Substitutions in a nanobody directed at TsaE

A glutamate on a helix of the target is the most distinctive residue of this site: the starting nanobody meets it with a salt bridge, a hydrogen bond to its backbone and nonpolar packing. The target is the tRNA threonylcarbamoyladenosine biosynthesis protein TsaE from Algoriphagus.

Target sequence: MDQIQEAAHQVIGVAGEEKIWIFQGQMGAGKTTLIKALAGEMGVKDQVSSPTFGIVNEYSTLTGPKIYHFDFYRLDDPTEALDIGIEEYFYSGEYCWIEWAEKIAEFIPEDFLLIRISSNSDQSRAITIQHSKDVN

Starting nanobody (VHH): EVQLVESGGGLVQPGGSLTLSCAASGFTISDYSMAWYRQAPGKKRELVAGIKSNGITVYMDSVKGRFTISRDNAKNSVYLQMNSLRAEDTAVYYCATISITEESLGRVWGQGTLVTVSS

The two are predicted to dock like this:
Amino acid sequence: MDQIQEAAHQVIGVAGEEKIWIFQGQMGAGKTTLIKALAGEMGVKDQVSSPTFGIVNEYSTLTGPKIYHFDFYRLDDPTEALDIGIEEYFYSGEYCWIEWAEKIAEFIPEDFLLIRISSNSDQSRAITIQHSKDVN
Amino acid sequence: EVQLVESGGGLVQPGGSLTLSCAASGFTISDYSMAWYRQAPGKKRELVAGIKSNGITVYMDSVKGRFTISRDNAKNSVYLQMNSLRAEDTAVYYCATISITEESLGRVWGQGTLVTVSS
Repeated sequence: MDQIQEAAHQVIGVAGEEKIWIFQGQMGAGKTTLIKALAGEMGVKDQVSSPTFGIVNEYSTLTGPKIYHFDFYRLDDPTEALDIGIEEYFYSGEYCWIEWAEKIAEFIPEDFLLIRISSNSDQSRAITIQHSKDVN
Repeated sequence: EVQLVESGGGLVQPGGSLTLSCAASGFTISDYSMAWYRQAPGKKRELVAGIKSNGITVYMDSVKGRFTISRDNAKNSVYLQMNSLRAEDTAVYYCATISITEESLGRVWGQGTLVTVSS
């Protein structure tokens, strides 16, 4: 809805130089919906959806870095992340938008943007945005 | 005060072995994933091995088969057994806990222990 598009504007406005974006929230909280809105704001023309044949989808932006979109929901063994070369993605300099990052927390770089989405009882959404360095 | 203290580092010949220990204080490790990282001069800190609260382990390819991570929740400690050491294993080794909260994904680091593999 319009609230999701406003949230997307705010995320982009505060992201700064962070390339690793972590999306936290329960299943059904709206993570993929927000990701679609963010991709639209950044000029992605590809169809945006959760990865279907692996853990990662790649989207092109018109003028900026690529976007690697990860969904680790089905990952049970963190060694599966090694099989896809996760370190190469996270240190590539491209955007990494990560759903279910707790599954591979050991691999997450020290600097990231944390985006939390939760549902309120009235079906509205609460979204918070935090840089990893601001945890202190 | 939450603290991780590594010990067991030192000078060892190639092919040798060391056991690193990580003692936690100010919190109990039983609910946390724990990991060992290392940093060689001029390089970024890299994951070596991790162990989840449920015991699942992960090893980077460079150490698989030579290193073993373990946890002892009763002693609030994590260990790294390092066998068949090579010069490329020379680094400062850090123990870390990984904490996921509603508002952050954070790490608590120890101060590090130096391992030098040299003939």

Numbering is sequential along each chain and follows no antibody scheme. The glutamate is target Glu106, approached by binder Tyr37 and Leu47 in the framework, Lys52 in the CDR2 loop and Ile98 in the CDR3 loop. To one side, CDR2 covers target Pro78, Thr79 and Leu82, while elsewhere CDR3 reaches target Ile108, Phe112 and Arg116. Every structure and change in binding described here is computed, and none is measured.

Trial 1. E102L and S104D alter two CDR3 residues. Binder Glu102 and Ser104 both make backbone hydrogen bonds to target Arg116, and the serine also touches target Val135. In this variant, predicted recognition of the target is far poorer than in the starting design. No reliable model of the complex emerges, so contacts cannot explain the loss or assign it to either substitution.

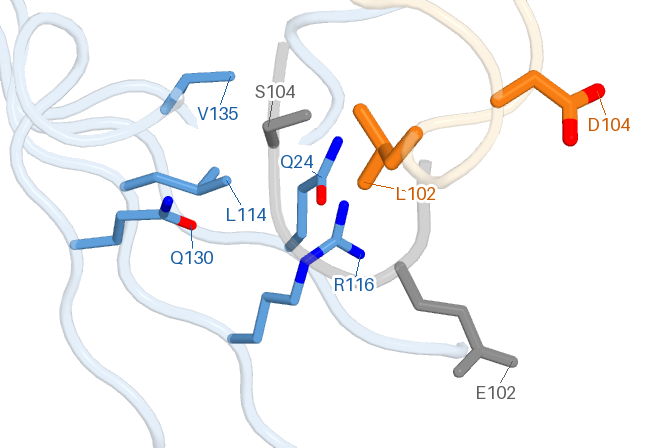
E102L and S104D, laid onto the earlier design's pose near target Gln24, Arg116 and Val135, with old side chains gray, new ones orange and target residues blue. Here and below, any dashes link polar atoms that lie close in one sampled model; some don't hold up in repeat predictions, and the text doesn't count them.

Trial 2. R107F replaces a CDR3 arginine that hydrogen-bonds to the backbone of target Ile108 and Pro109. In simulations of the complex, the variant is predicted to bind far less favorably than the starting design. Its placement is uncertain, but a likely reason is that backbone carbonyls need a hydrogen-bond donor, which a phenyl ring cannot supply.

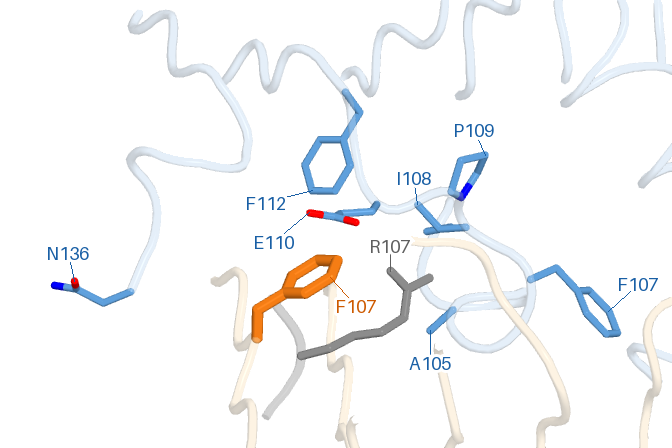
R107F beside target Ile108, Pro109 and Glu110.

Trial 3. S104I changes only the binder serine that lies against target Arg116 and Val135. Predicted affinity falls relative to the starting design. The isoleucine finds no lasting partner, binder Glu102 loses its bond to target Arg116, and binder Leu105 leaves target Phe112. A bulky nonpolar group here appears to displace the neighboring stretch of loop.

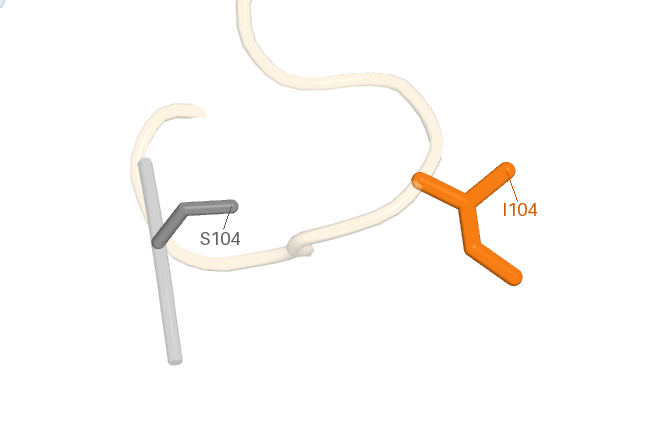
S104I, with the old binder laid onto the new pose and no target residue near enough to be drawn.

Trial 4. T57I changes a CDR2 threonine that only grazes target Thr79, and L105T changes a CDR3 leucine resting on target Ile108 and Phe112. If both were made, binding is predicted to be compromised. The complex cannot be modelled with confidence. A shorter, more polar residue may cover the leucine's hydrophobic patch poorly, though T57I could also contribute.

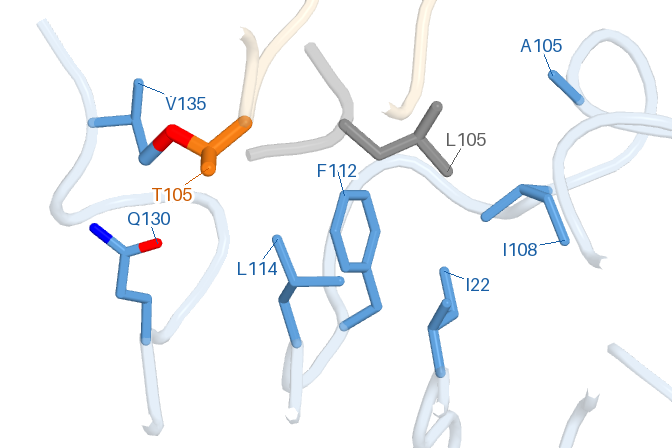
L105T among target Ile108, Phe112 and Leu114.

Trial 5. I98L alters the binder isoleucine touching target Ala105 and Glu106, while L105G removes the side chain that meets target Ile108 and Phe112. According to the prediction, the pair makes the binder far worse at holding the target, and the starting design is kept. Again there is no dependable structure. Glycine offers no side chain for packing and loosens a loop, which is a plausible but unisolated cause.

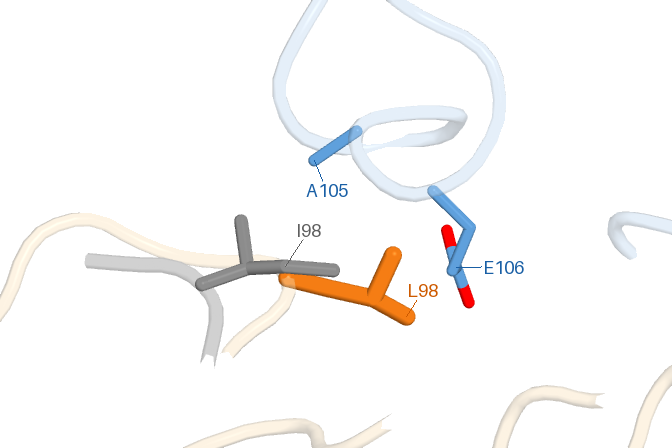
I98L, laid onto the earlier design's pose beside target Ala105 and Glu106.

Trial 6. V58Y replaces a CDR2 valine lying on target Pro78, Thr79 and Leu82, and E102Y replaces the glutamate whose backbone bonds to target Arg116. Computed recognition is poorer than in the starting design. Binder Tyr58 touches target Pro78 and hydrogen-bonds to target Glu106, and binder Tyr102 leans on target Arg116. However, binder Lys52 loses its salt bridge, and both it and binder Ile56 leave the proline. The ring at position 58 may win its contacts by crowding out those of its neighbors.

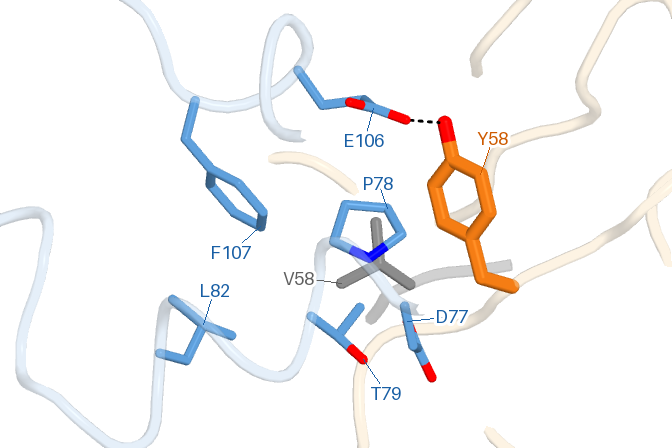
V58Y near target Pro78, Thr79, Leu82 and Glu106.

Trial 7. S33I changes a CDR1 serine with no stable target contact, and L105F enlarges the leucine on target Ile108 and Phe112. In simulations, the variant is predicted to bind far more favorably than the starting design, and both substitutions are carried forward. Binder Ile33 reaches target Glu106, while binder Phe105 adds target Leu114 and Val135 to the leucine's partners. CDR3 also rearranges: binder Glu102 trades target Arg116 for a backbone pairing with target Gly25, and binder Glu103 hydrogen-bonds to target Gln26. Fuller nonpolar packing probably helps, but neither substitution can be credited alone.

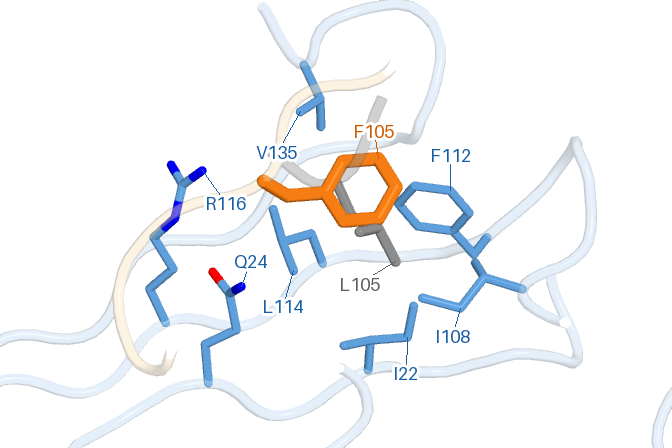
L105F among target Ile108, Phe112, Leu114 and Val135.

Trial 8. I98L changes the isoleucine now touching target Ala105. E102R reverses the charge of a binder residue that pairs with target Gly25, rests on target Gln26 and Trp100, and lies near the target's own Glu102. Predicted affinity stays level with that of the best design so far, and neither substitution is kept. The leucine adds contact with target Glu106, and the arginine preserves the backbone bond and packing. Removing the like-charge pairing brings no evident net benefit here.

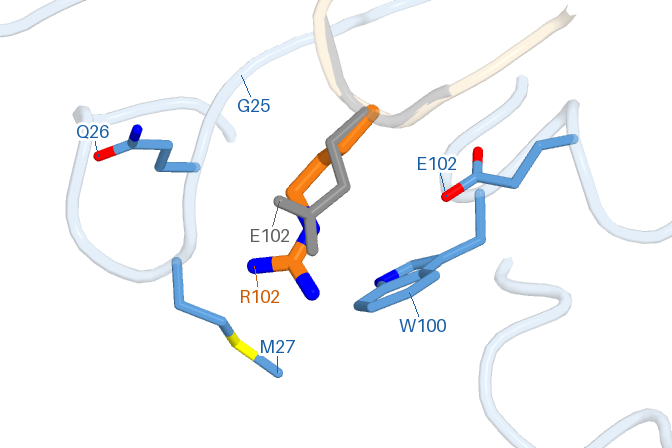
E102R near target Gly25, Gln26, Trp100 and Glu102.

Trial 9. K52R replaces the CDR2 lysine that touches target Pro78 and forms the salt bridge with target Glu106. If it were made, binding would be expected to improve, and it joins the best design so far. Arginine keeps both interactions and adds a hydrogen bond to the backbone of target Lys103. Its broad guanidinium group can apparently serve a carboxylate and a backbone carbonyl at once.

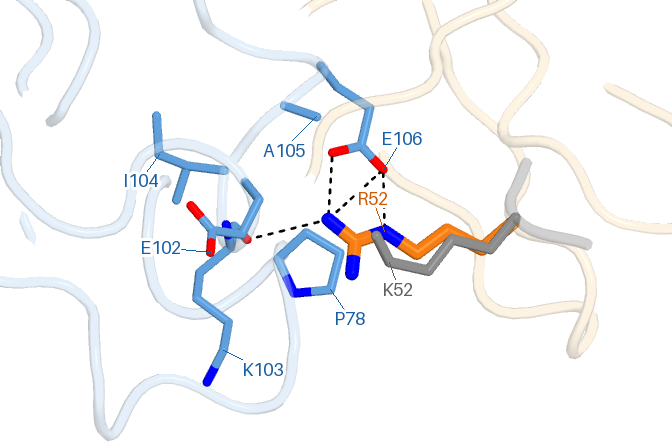
K52R beside target Pro78, Lys103 and Glu106.

Trial 10. I33T shortens the CDR1 side chain that rests on target Glu106. According to the prediction, it makes the binder no better or worse at holding the target, and isoleucine stays. Threonine, also branched at its beta carbon, maintains the contact, suggesting that this position need not be wholly nonpolar.

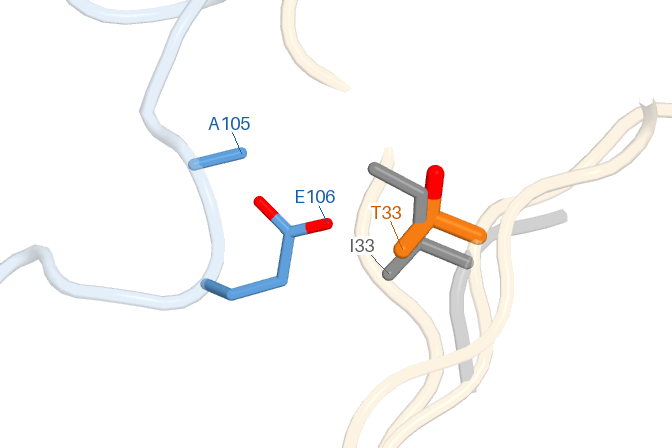
I33T beside target Ala105 and Glu106.

Trial 11. S104T adds a methyl group to the binder serine, whose backbone now bonds to target Gln24. Predicted recognition equals that of the best design so far, which keeps serine. The bond persists, probably because a small polar replacement leaves the main chain undisturbed.

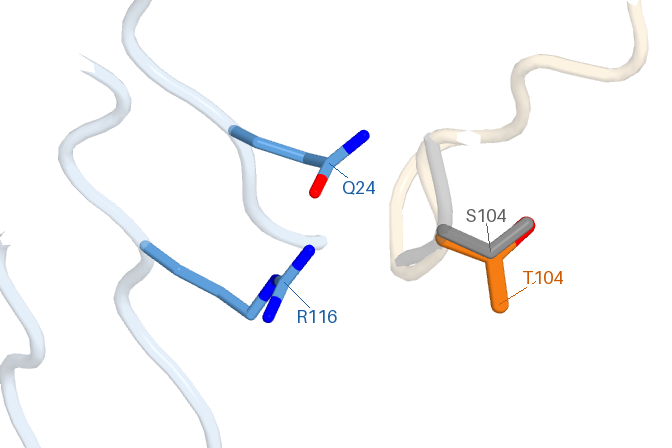
S104T near target Gln24 and Arg116.

Trial 12. I33T, at the contact with target Glu106, is combined with E103D, which shortens the CDR3 glutamate that lies along target Gln26 and hydrogen-bonds to it. In simulations, the variant is predicted to bind about as favorably as the best design so far, and it is not adopted. Threonine holds its contact, but aspartate loses the glutamine and only brushes target Gln24 and Arg116. The lost bond may be worth little, or may be offset by new packing, such as binder Phe105 against target Leu114.

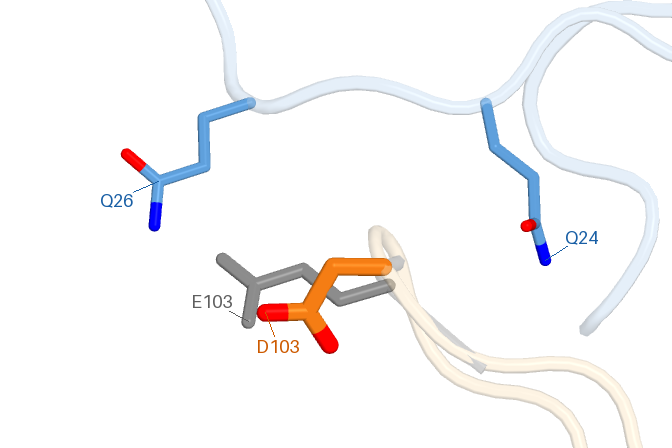
E103D near target Gln24 and Gln26.

Trial 13. R52K changes the arginine engaging target Pro78, Lys103 and Glu106, and F105T removes the ring on target Ile108, Phe112 and Val135. Predicted affinity falls steeply relative to the best design so far. Lysine gives up the backbone bond to target Lys103. Threonine hydrogen-bonds to target Gln24 and retains some packing but leaves target Ile108, and the loop's pairing with target Gly25 disappears. A new polar contact seems a poor exchange for these combined losses.

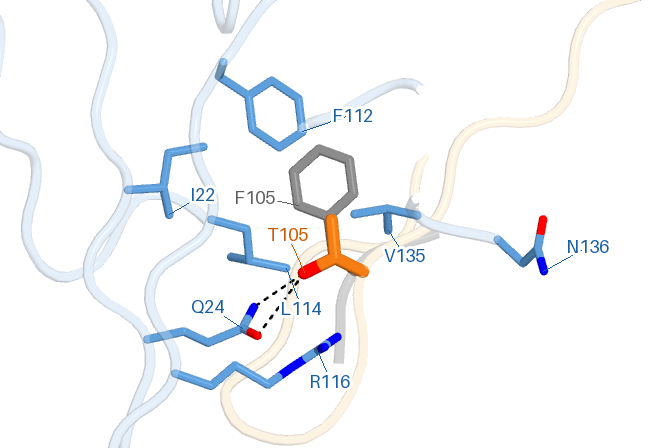
F105T among target Gln24, Phe112, Leu114 and Val135.

Trial 14. V58I enlarges the binder valine now on target Thr79, Leu82, Glu106 and Phe107, while I100T changes a CDR3 isoleucine on target Glu102 and Ala105. If both were made, predicted binding would be essentially untouched, and neither is retained. Binder Ile58 gains target Pro78 but loses target Leu82, binder Thr100 loses target Ala105, and binder Glu102 switches its backbone bond from target Gly25 to Arg116. These exchanges appear to balance.

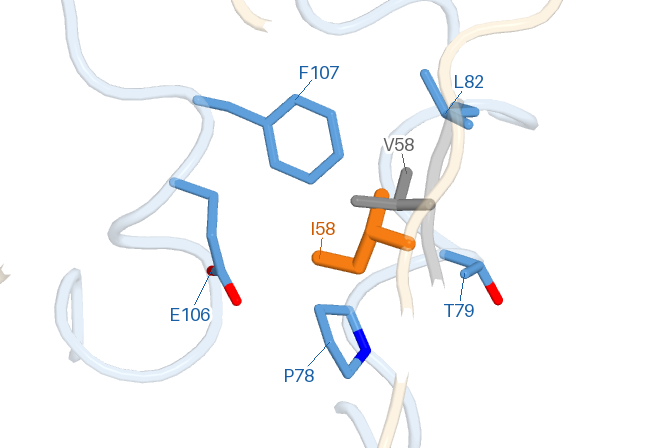
V58I among target Pro78, Thr79, Leu82 and Phe107.

Trial 15. R52T replaces the arginine at target Pro78, Lys103 and Glu106, and S104D puts a charge on the residue whose backbone bonds to target Gln24. According to the prediction, the pair makes the binder far worse at holding the target. No trustworthy arrangement is found. Threonine cannot form the salt bridge, and S104D also featured in the large loss of trial 1, so either or both may be responsible.

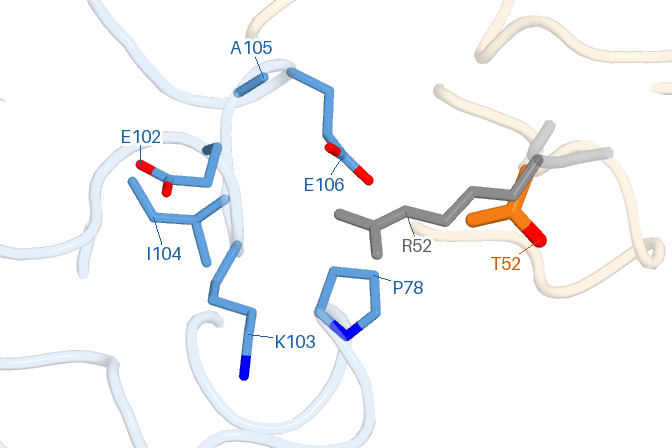
R52T near target Pro78, Lys103 and Glu106.

Trial 16. R52Y replaces the same salt-bridging arginine, and V58T introduces a hydroxyl where valine meets target Thr79, Leu82, Glu106 and Phe107. Modelled recognition is far poorer than in the best design so far. Both new residues hydrogen-bond to target Glu106, but binder Ile33 leaves it, and the salt bridge and the bond to target Lys103 are gone. Binder Thr58 also lacks the packing on target Thr79 and Leu82. Neutral hydrogen bonds apparently cannot replace the charge pairing and nonpolar cover together.

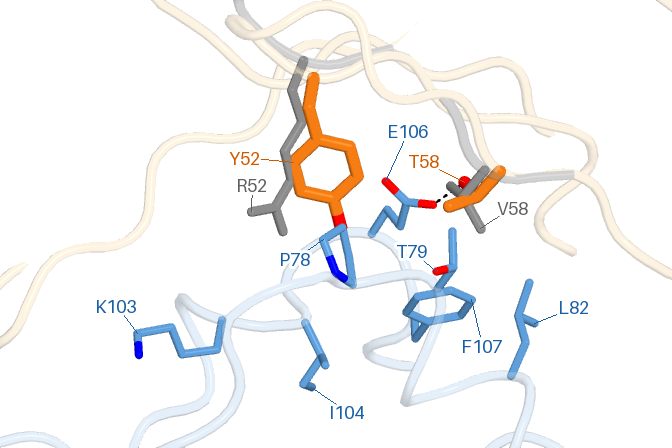
R52Y and V58T near target Pro78, Leu82, Glu106 and Phe107.

Trial 17. Y32N changes a CDR1 tyrosine with no lasting target contact. E102S trims the binder glutamate that pairs with target Gly25 and lies by target Gln26, Trp100 and Glu102. In simulations, the variant is predicted to bind more favorably than the best design so far, and both substitutions are carried forward. Serine keeps the backbone pairing while shedding the packing and the negative charge, and asparagine stays clear of the target. Charge relief alone is a doubtful explanation, since trial 8 brought no gain. Small size may matter, or Y32N may act indirectly; the contacts do not decide.

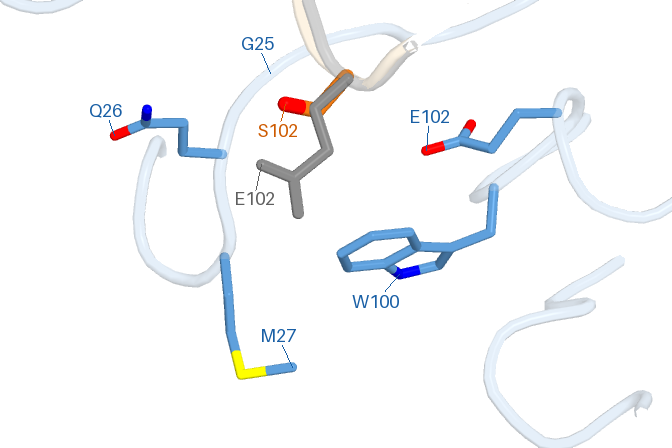
E102S near target Gly25, Gln26, Trp100 and Glu102.

Trial 18. R52K, on its own, exchanges the arginine at target Pro78, Lys103 and Glu106 for another cation. Predicted affinity falls relative to the best design so far, and arginine stays. Lysine preserves the packing and salt bridge but lacks the backbone bond to target Lys103. This mirrors trial 9 and supports the inference that the extra bond gives arginine its advantage.

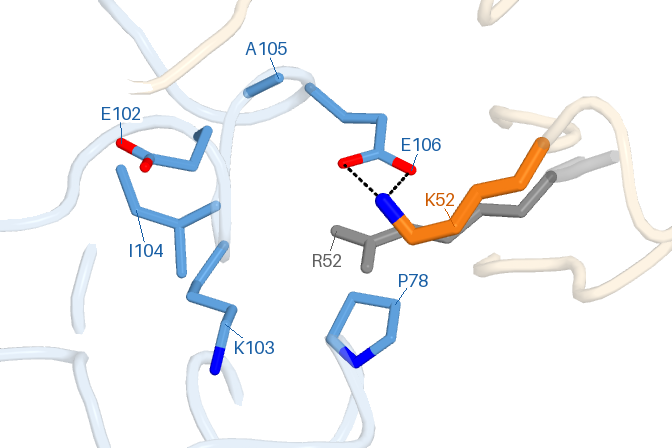
R52K beside target Pro78, Lys103 and Glu106.

The best design overall is that of trial 17, carrying Y32N, S33I, K52R, E102S and L105F. Its predicted binding is far better than that of the starting design, and its interface is modelled with confidence.

Final sequence: EVQLVESGGGLVQPGGSLTLSCAASGFTISDNIMAWYRQAPGKKRELVAGIRSNGITVYMDSVKGRFTISRDNAKNSVYLQMNSLRAEDTAVYYCATISITSESFGRVWGQGTLVTVSS

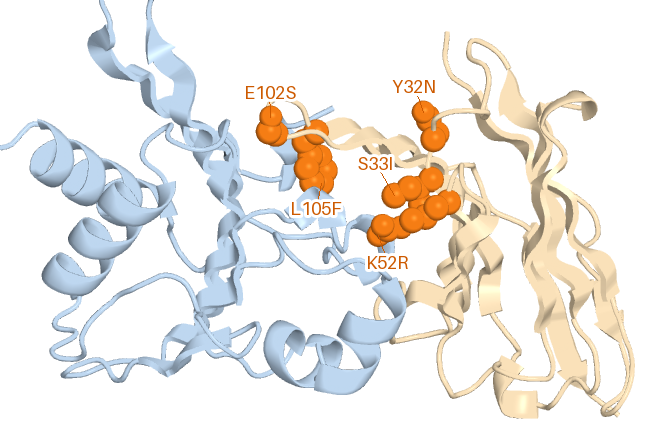
The whole final complex, with the target pale blue, the binder pale orange and the side chains that differ from the start as orange spheres.

The predictions favor a binder that surrounds target Glu106, with arginine at binder position 52 to pair with its charge and reach the nearby backbone. Valine or isoleucine suits binder position 58, and isoleucine or threonine serves at 33. The binder's framework adds contacts that these trials do not vary, including Tyr37 and Leu47 at the same glutamate and Arg45 at target Glu110.

In CDR3, the predictions favor Arg107 as a donor to the target backbone and a large hydrophobic residue at 105 against target Ile108, Phe112 and Val135, although position 105 is only ever changed alongside another. Binder positions 102 and 104 bond through their main chains, and small polar side chains suit them. The changes to avoid are phenylalanine at binder position 107, isoleucine at 104 and, on the less direct evidence of paired substitutions, a neutral residue at 52, tyrosine or threonine at 58, aspartate at 104 and a small residue at 105.